# Mutating a nanobody against a putative Streptomyces acetyltransferase

The target is a putative acetyltransferase from Streptomyces: MTPVLHTERLTFRPYRPEDEDAFVGLLRDEEVCRWMGQERVPEADIRTLFRAILDDVYPQRLFDVWGLWQEDTFVGHAEVKKTGNVDGHELIAALAPPYWGRGLGTEVVRGLLRHAADNLGLKEAYGMVGADNAASLAMCRRLGFRHVRDVTGDDGTVTRLLVIPTTEPPANGDGTGTAGAAR

The starting nanobody, numbered sequentially rather than by an antibody scheme: QVQLVESGGGLVQTGDSLRLSCAASGRSFSSIYVGWFRQAPGKERELVAAINLSDGITYYADFAKGRFTISRDNAKNMLYLRMSSLKPEDTAVYYCAAGYSVRYYTRLESYQYWGQGTQVTVSS

Modelled complex:
């Protein structure tokens, strides 16, 4: 079962059925989609995913996924899951726009890295950040992420595949990223 | 735990048809996307076809349109790829994939579960 995690300002809590509208609202937000480099998807698809998280992902322990909370306020979303781009795990974080620019994105990624190391036994983790997302790329660099390669979509968009050790301190404080990570 | 196993690959000639099958265990086909990818030597893995399981809409790469058909049998928990008019450039390892993501269906990170692959070789 996905554990509850705590950082300085955030609680990472497994989703409950009553969180569905918050989850949908986050993933349908135009600014969040733009930051993540993703087109908006139909609301029905997002609701189908949410129900699969409750009905399949948590019971079968397929991967870890959380709502992010500042006390009783929903502020974002986080995941650690396998990815098709490498034999490894991707960190995913998204924050609602009112919470951008407060260092919370860095805090989320550090919490995910600690979890990846301590609870999942991972020695490294990956991020995918749009090549045009300078703020996310700068944060990733400050955290210590290193560029692995570019992934070009069929529409010509370029995403950077990044990697970071889970157990080493960031060498320069540069770094990390998953689509939607805020500064 | 989700396991995907492909079958039906082999050596065929230009112009032949072939049907790939993917057996899934567990509830892997309750995800948003299931699909087929391929990887030729020295190339990156690329989408062939996908189904959005929430609405049943199918998607195809340009090279597959008109030649390939993706389908599923939910009762048997099976995914299929029927390939016709095969060409030497279709030679690749073909992978079945399923994912719990709303990311774009062409992206590899949308798929968390992958089979071991089945080789398709098309001779001239």
């Amino acid at each position: 079962m996905t554990p509850v995690l705590h950082t300085e300002r955030l609680t990472f809590r497994p989703y409950r059925p009553e969180d569905e509208d918050a989850f949908v609202g986050l993933l349908r937000d135009e600014e969040v989609c733009r930051w993540m480099g993703q087109e908006r998807v139909p609301e029905a698809d997002i609701r189908t995913l949410f129900r699969a998280i409750l009905d399949d992902v948590y019971p079968q322990r397929l991967f870890d996924v959380w709502g992010l909370w500042q006390e009783d306020t929903f502020v974002g979303h986080a995941e650690v899951k396998k990815t098709g781009n490498v034999d490894g795990h991707e960190l995913i974080a998204a924050l609602a726009p009112p919470y951008w620019g407060r260092g919370l994105g860095t805090e989320v990624v550090r919490g995910l890295l600690r979890h990846a190391a301590d609870n999942l036994g991972l020695k490294e983790a990956y991020g995918m950040v749009g090549a045009d997302n300078a703020a996310s790329l700068a944060m990733c660099r400050r955290l210590g992420f290193r560029h692995v390669r570019d992934v070009t979509g069929d529409d010509g968009t370029v995403t950077r595949l990044l990697v970071i050790p889970t157990t080493e301190p960031p060498a320069n404080g540069d770094g990390t990223g998953t689509a939607g990570a805020a500064r | 735990q989700v396991q995907l196993v492909e079958s039906g690959g082999g050596l065929v000639q230009t112009g032949d048809s072939l049907r790939l099958s993917c057996a899934a265990s567990g509830r892997s086909f309750s995800s948003i996307y299931v699909g087929w990818f391929r990887q030729a030597p020295g190339k990156e893995r690329e989408l062939v076809a996908a189904i959005n399981l929430s609405d049943g809409i199918t998607y195809y790469a340009d090279f597959a349109k008109g030649r390939f058909t993706i389908s599923r049998d939910n009762a048997k928990n099976m995914l299929y790829l029927r390939m016709s008019s095969l060409k030497p450039e279709d030679t690749a390892v073909y992978y079945c994939a399923a994912g719990y993501s709303v990311r774009y269906y062409t992206r590899l990170e949308s798929y968390q579960y992958w089979g071991q692959g089945t080789q398709v070789t098309v001779s001239s």

All structures and binding outcomes here were computed, not measured.

## 1. Y113G

Against the template (the best design so far, initially the starting nanobody), the Y113G variant was predicted to lose on affinity. Y113, in the binder's CDR3, had packed on target L62, whereas glycine made no lasting contact. Removing the side chain probably uncovered that hydrophobic residue and may also have loosened the loop.

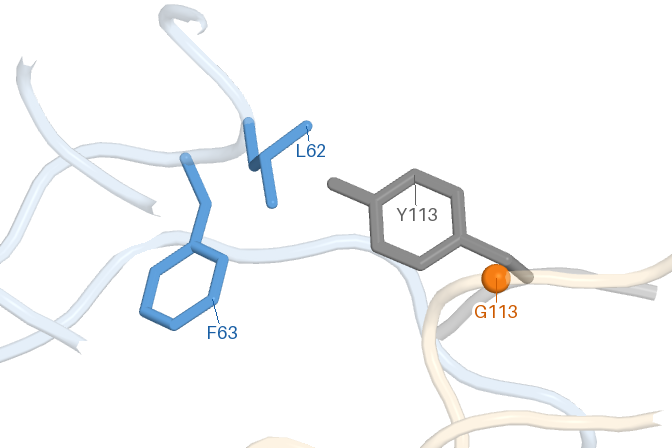
Y113G near target L62 and F63, with the old side chain in gray, the new in orange and target residues in blue. Each close-up shows one of several predicted models, with close polar atoms joined by dashes; the text counts only contacts that most of the models share.

## 2. L108I

When L108I was introduced into CDR3, the modelled complex was about as tight as before. Leucine had packed on target G84 and shared a backbone hydrogen bond with it, while isoleucine only grazed G84 and N85. Binder Y100 gained a hydrogen bond to target D56, but binder V102, T106 and E109 each lost a contact. The backbone bond at 108 was apparently dispensable. The template stayed unchanged.

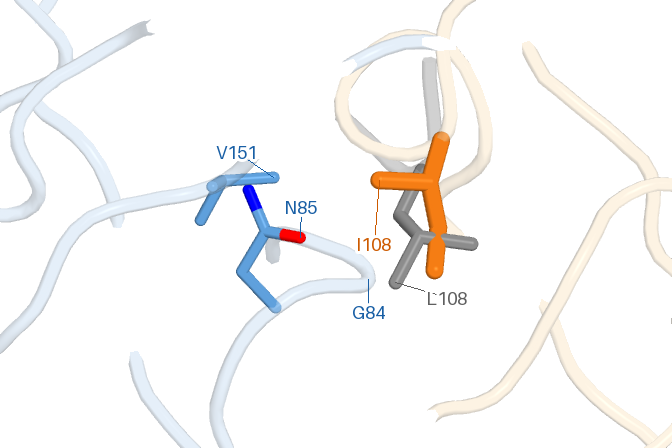
L108I beside target G84 and N85.

## 3. E109H

E109H, also in CDR3, appeared in the predictions to impair binding severely. Histidine kept glutamate's hydrogen bond to target N85 and added packing on target M128, although binder R107 lost its bond to target T159. Those changes hardly explain so large a drop. Glutamate's negative charge or flexible shape may have mattered.

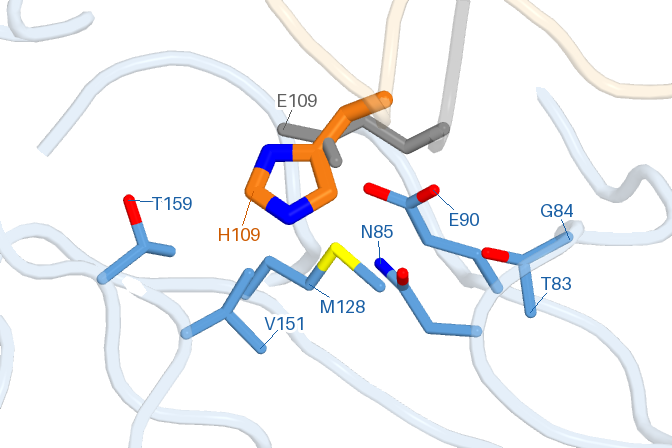
E109H with target residues including N85, M128 and T159.

## 4. Y113R

The modelled interface after Y113R was plausibly as stable as before. Arginine packed on target L62, as tyrosine had, and added a salt bridge to target D56. Binder V2, Y100 and R107 also picked up contacts, with no net benefit, so the mutation was not kept. Together with Y113G, this suggested that position 113 needed a side chain long enough to cover L62, but not necessarily a ring.

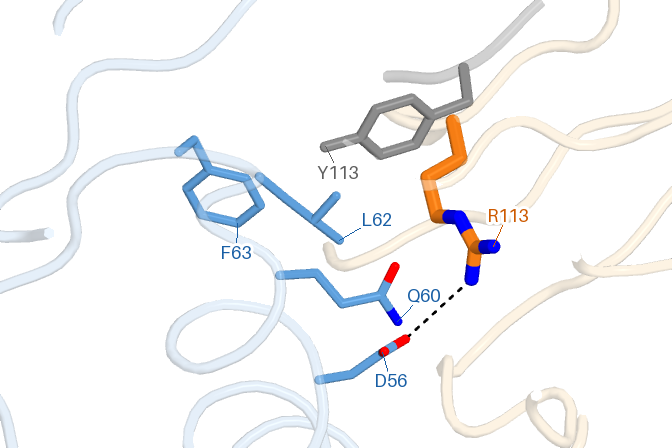
Y113R near target D56 and L62.

## 5. L108S

The L108S variant probably bound less strongly, according to the prediction. Serine traded leucine's packing and backbone bond at target G84 for a hydrogen bond to target N85, and binder E46 ended up near the like-charged target D154. Since isoleucine had been tolerated without that backbone bond, the loss of hydrophobic bulk or the new repulsion seemed a likelier cause.

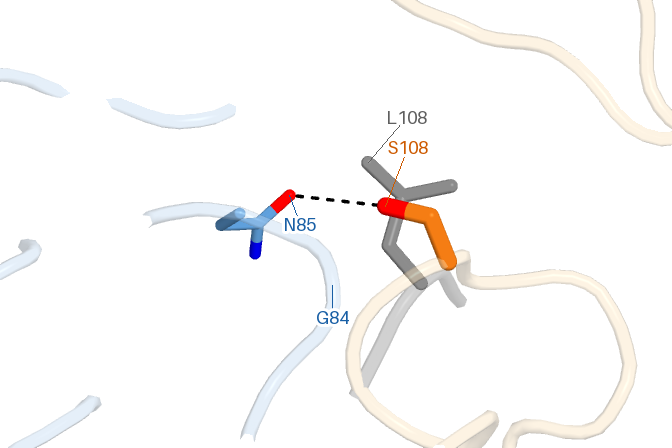
L108S beside target G84 and N85.

## 6. S54K

The S54K variant's affinity was estimated to be lower than the template's. In CDR2, serine had hydrogen-bonded to target D45 and packed on target T48. Lysine kept only the packing and formed no salt bridge, despite the nearby acid. Binder V102 also shifted, leaving target I46 for L27 and Q38. A long side chain may simply have fitted poorly against this helix.

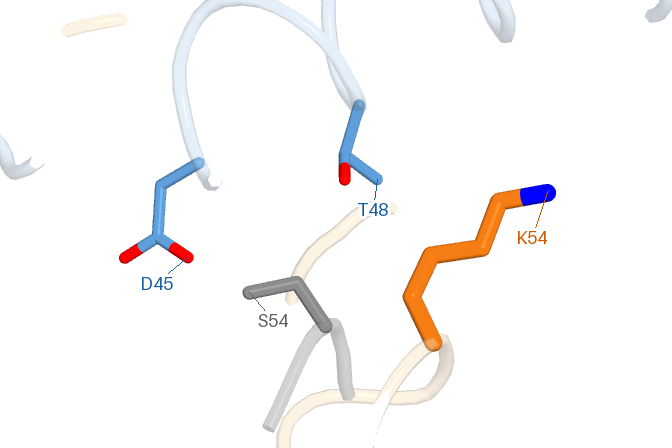
S54K beside target D45 and T48.

## 7. Y100F/R107D

Against the template, the CDR3 variant Y100F/R107D was predicted to lose heavily on affinity. Phenylalanine reproduced tyrosine's packing on target A52, D56, V57, L62 and F63, and its backbone bond to K81. Aspartate lost arginine's hydrogen bond to target T159, and binder I32 came off target T48. The charge reversal at 107 was the more obvious suspect, but neither mutation was tested alone.

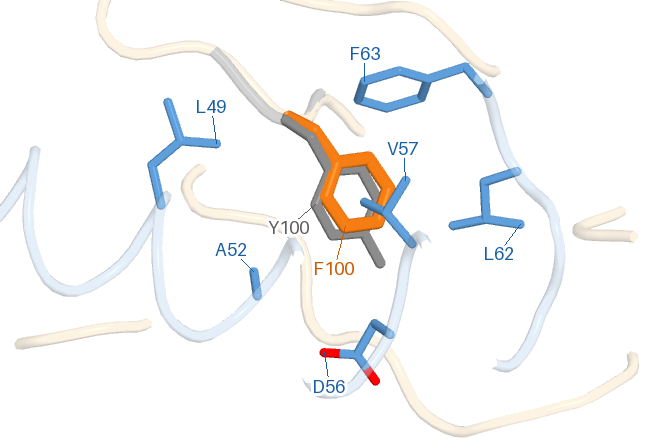
Y100F among target L49, A52, D56, V57, L62 and F63.

## 8. S101N/Y111S

When S101N/Y111S was introduced, the complex was predicted to be far weaker, and the binder could not be placed reliably. Both CDR3 residues had been at the fringe of the interface, S101 brushing target L49 and K81, and Y111 brushing target T83 and G84. One or both may have supported the loop's shape, though there were no trustworthy new contacts to judge from.

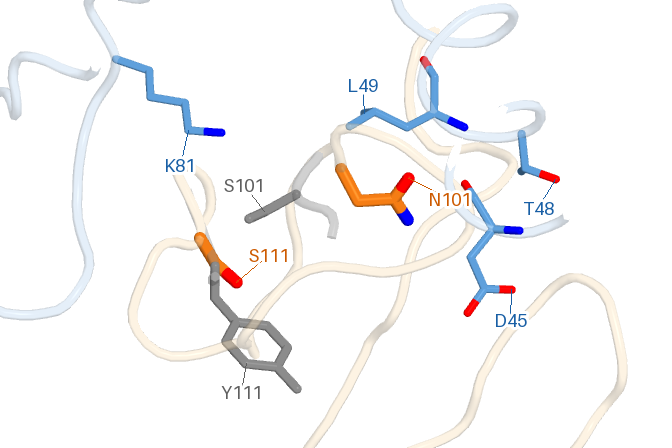
S101N/Y111S laid onto the template's pose, with target D45, T48, L49 and K81.

## 9. R27Y/Y111W

R27Y/Y111W appeared to have little effect on predicted binding, and the pair was not kept. In CDR1, arginine had lightly touched target D55, D56 and Q60, while tyrosine only skimmed Q60. In CDR3, tryptophan made a backbone hydrogen bond with target G84. A different large aromatic thus seemed acceptable at 111, although the two effects could have cancelled.

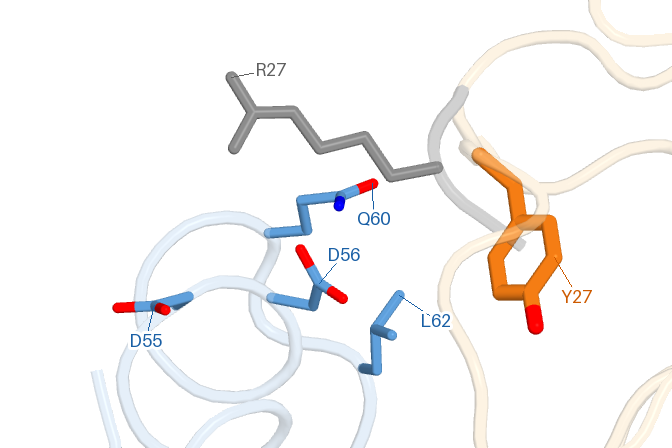
R27Y near target D55, D56, Q60 and L62.

## 10. L108P

The modelled interface after L108P was plausibly less stable. Proline still packed on target G84 but lost the backbone hydrogen bond, and binder Y104 gained packing on target E39. Isoleucine had given up the same bond at no net cost, so proline's rigid backbone or shorter reach was the more plausible problem.

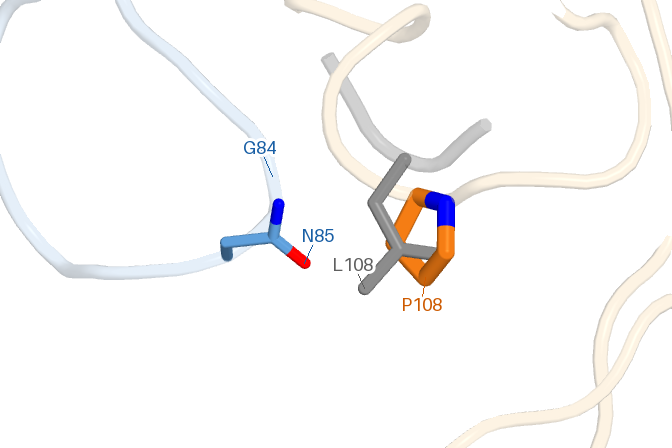
L108P beside target G84 and N85.

## 11. S101A/L108F

The prediction was that S101A/L108F probably bound far less strongly. Alanine, like serine, only brushed target L49 and K81. Phenylalanine packed on target G84 and N85 without leucine's backbone bond. Binder Y104 gained contacts with target G37, while binder T106 left target D154 and binder E109 lost its bond to N85. The ring may have displaced the loop, or the hydroxyl at 101 may have been needed within it.

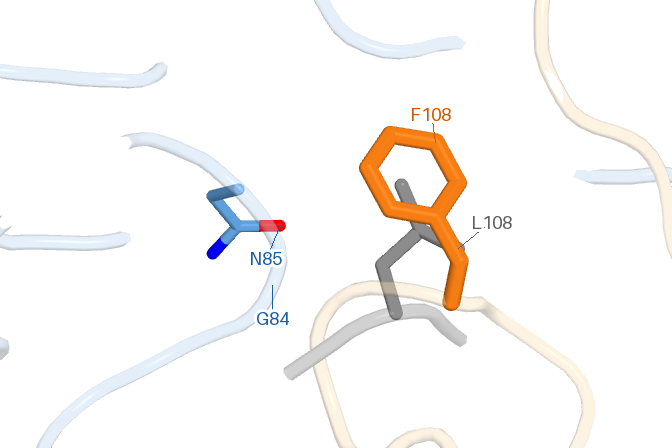
L108F beside target G84 and N85.

## 12. Y104S

The Y104S variant's affinity was estimated to be higher than the template's. This CDR3 tyrosine had made only glancing contact with target E39 and D154, and serine made no steady contact at all, so the contacts do not explain the gain. Removing a bulky, underused ring may have let the loop settle. This design became the template.

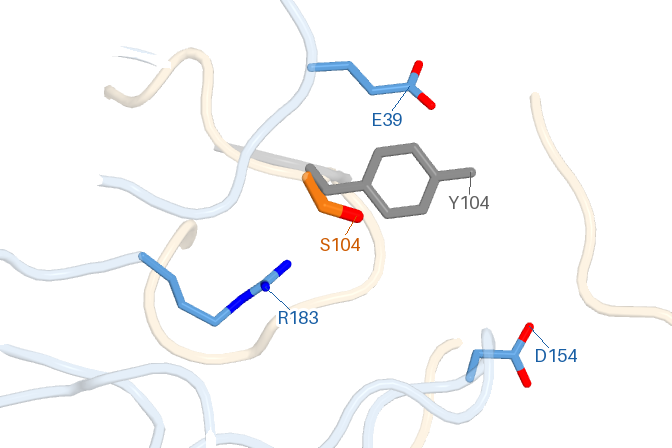
Y104S near target E39, D154 and R183.

## 13. L108P/E109V

Against the new template, L108P/E109V was predicted to lose heavily on affinity. Leucine had been packing on target G84 and N85, and proline held neither. Valine kept the packing on target M128 that glutamate made in this template, but could not hydrogen-bond to N85. Binder Y113 also lost a bond to the backbone of target L62. Both positions had been sensitive in the earlier template, so both may have contributed.

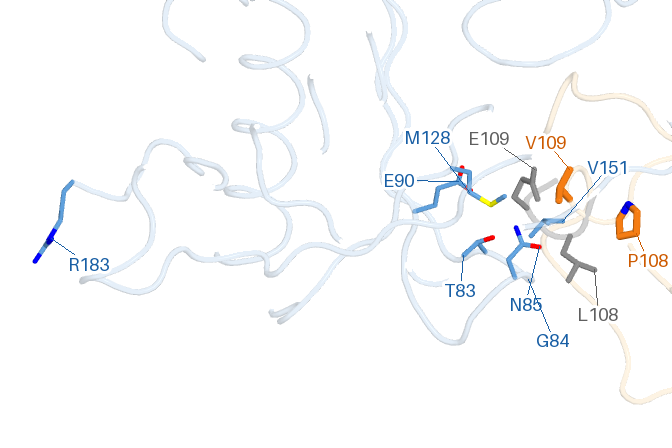
L108P/E109V with target residues including G84, N85 and M128.

## 14. S30F

When S30F was introduced into CDR1, the modelled complex was essentially no different in strength. Serine's hydrogen bond to target D56 gave way to phenylalanine packing on the same residue, and binder E109 slipped off target M128. The position seemed to tolerate either kind of contact, and the template kept serine.

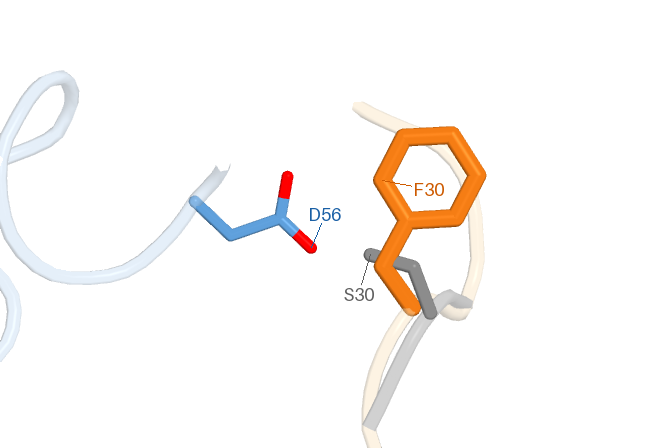
S30F beside target D56.

## 15. L53R

L53R appeared to improve predicted binding. This CDR2 leucine had had no stable partner on the target. Arginine hydrogen-bonded to the backbone of target D45 and packed on D45, T48 and L49, its long stem and positive tip plausibly suiting a helix with both nonpolar and acidic surface.

The binder also shifted. Its S54 gained a backbone bond to target D45, and its Y100 added packing on target L49 and a hydrogen bond to D56. Meanwhile, binder S30 lost its bond to D56 and binder I32 left T48 and L49. The gain may have reflected this whole rearrangement. L53R joined Y104S in the template.

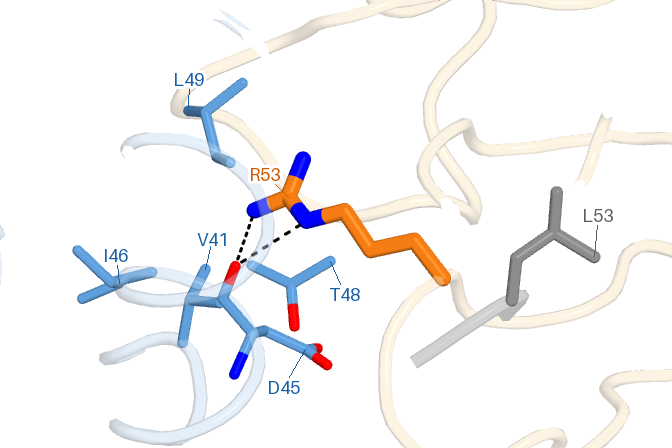
L53R with target residues including D45, T48 and L49.

## 16. S54N/Y100Q

The modelled interface after S54N/Y100Q was plausibly far less stable. Asparagine packed on target T48 but gave up serine's packing on A44 and D45 and its bonds to D45. Glutamine only skimmed the largely hydrophobic patch that tyrosine had covered, and lost the bonds to target D56 and K81. Binder V102 gained packing on target F23 and I92, while binder Q112 left K82. Losing the ring probably hurt, although the two mutations were not separated.

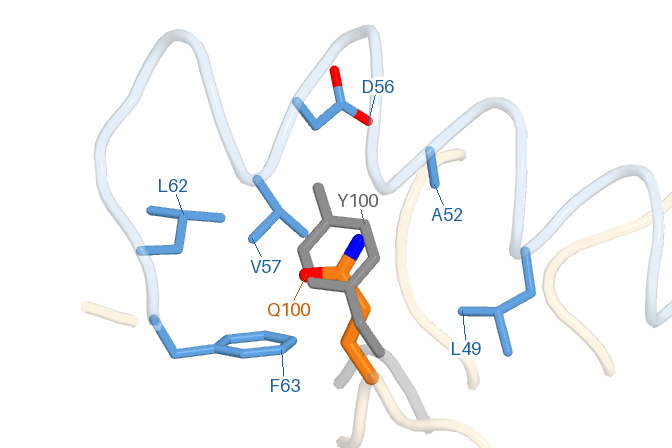
Y100Q among target L49, A52, D56, V57, L62 and F63.

## 17. Y111N

The Y111N variant probably bound less strongly, going by the prediction. In this template, tyrosine's backbone hydrogen-bonded to that of target G84. With asparagine, the bond moved to target N85, and binder Q112 lost its packing on target K82. Given the earlier designs with serine and tryptophan here, a large aromatic may have helped hold CDR3 in shape.

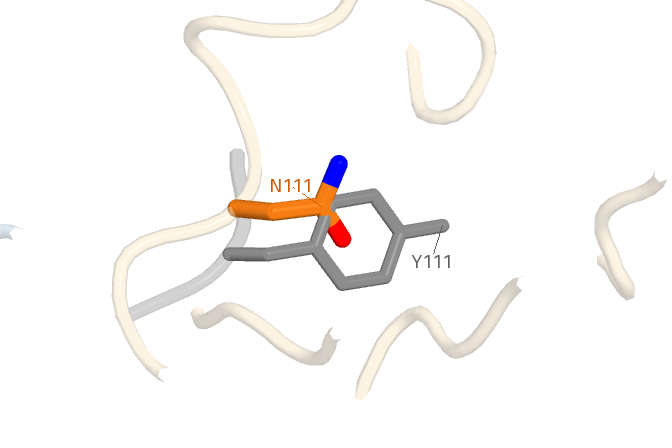
Y111N, with no target residue close enough to be drawn.

## 18. N52S/S54G

The N52S/S54G variant's affinity was estimated to be higher than the template's. Both CDR2 residues had hydrogen-bonded to target D45, yet the new serine only grazed D45 and the glycine only grazed T48. Binder Y59 gained packing on target D154. These contacts do not account for the improvement, and neither mutation can be credited alone. Smaller residues may have helped the loop seat R53, which formed a salt bridge with D45 in this design. Both mutations were kept.

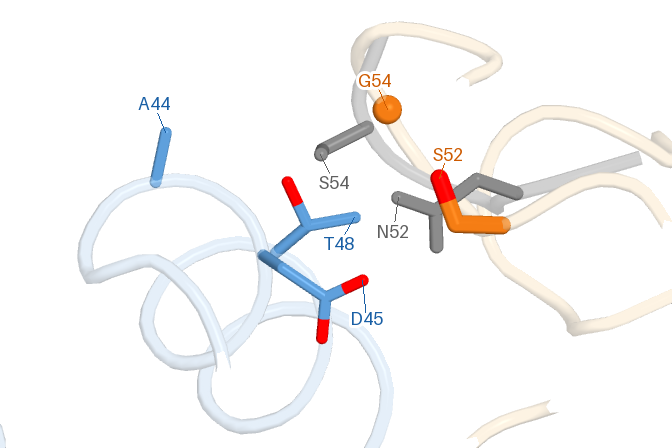
N52S/S54G near target A44, D45 and T48.

## The best design and what the target wants

The best design carried N52S/L53R/S54G/Y104S. It was predicted to bind far better than the starting nanobody, with a confidently modelled interface.

Its sequence: QVQLVESGGGLVQTGDSLRLSCAASGRSFSSIYVGWFRQAPGKERELVAAISRGDGITYYADFAKGRFTISRDNAKNMLYLRMSSLKPEDTAVYYCAAGYSVRSYTRLESYQYWGQGTQVTVSS

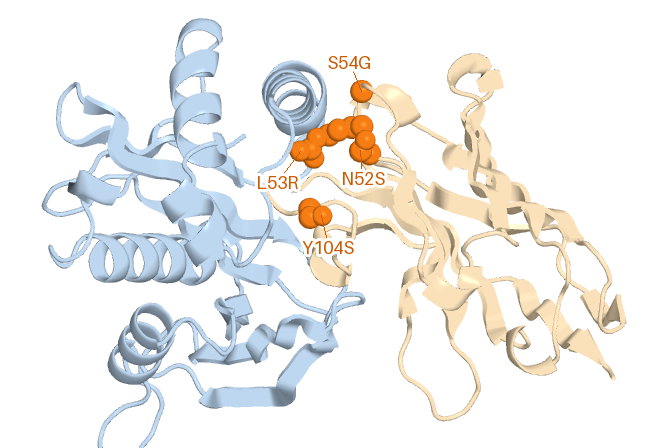
The final complex, with the target in pale blue, the binder in pale orange and the mutated side chains as orange spheres.

The predictions favored an interface centered on CDR3. An aromatic at binder position 100 covered target L49, A52, V57, L62 and F63, with tyrosine also bonding to D56. Binder V102 packed on target L27, M36 and H77, and binder R103 paired with target E90, though neither was varied. Along the target's G84–N85 loop, the preferred binder residues were leucine or isoleucine at 108, glutamate at 109 and a large aromatic at 111. Position 104 did better with serine than tyrosine, and 113 accepted tyrosine or arginine.

In CDR2, the predictions favored arginine at 53, lying along target D45, T48 and L49, with small residues on either side. The CDR1 positions tested seemed more forgiving.

The substitutions to avoid, on these predictions, were lysine at 54, serine or proline at 108, histidine at 109, asparagine at 111 and glycine at 113. Replacing Y100, S101 or R107 also looked risky, although those were changed only in pairs. Extra contacts alone did not guarantee better predicted binding, and two of the three gains came from making side chains smaller.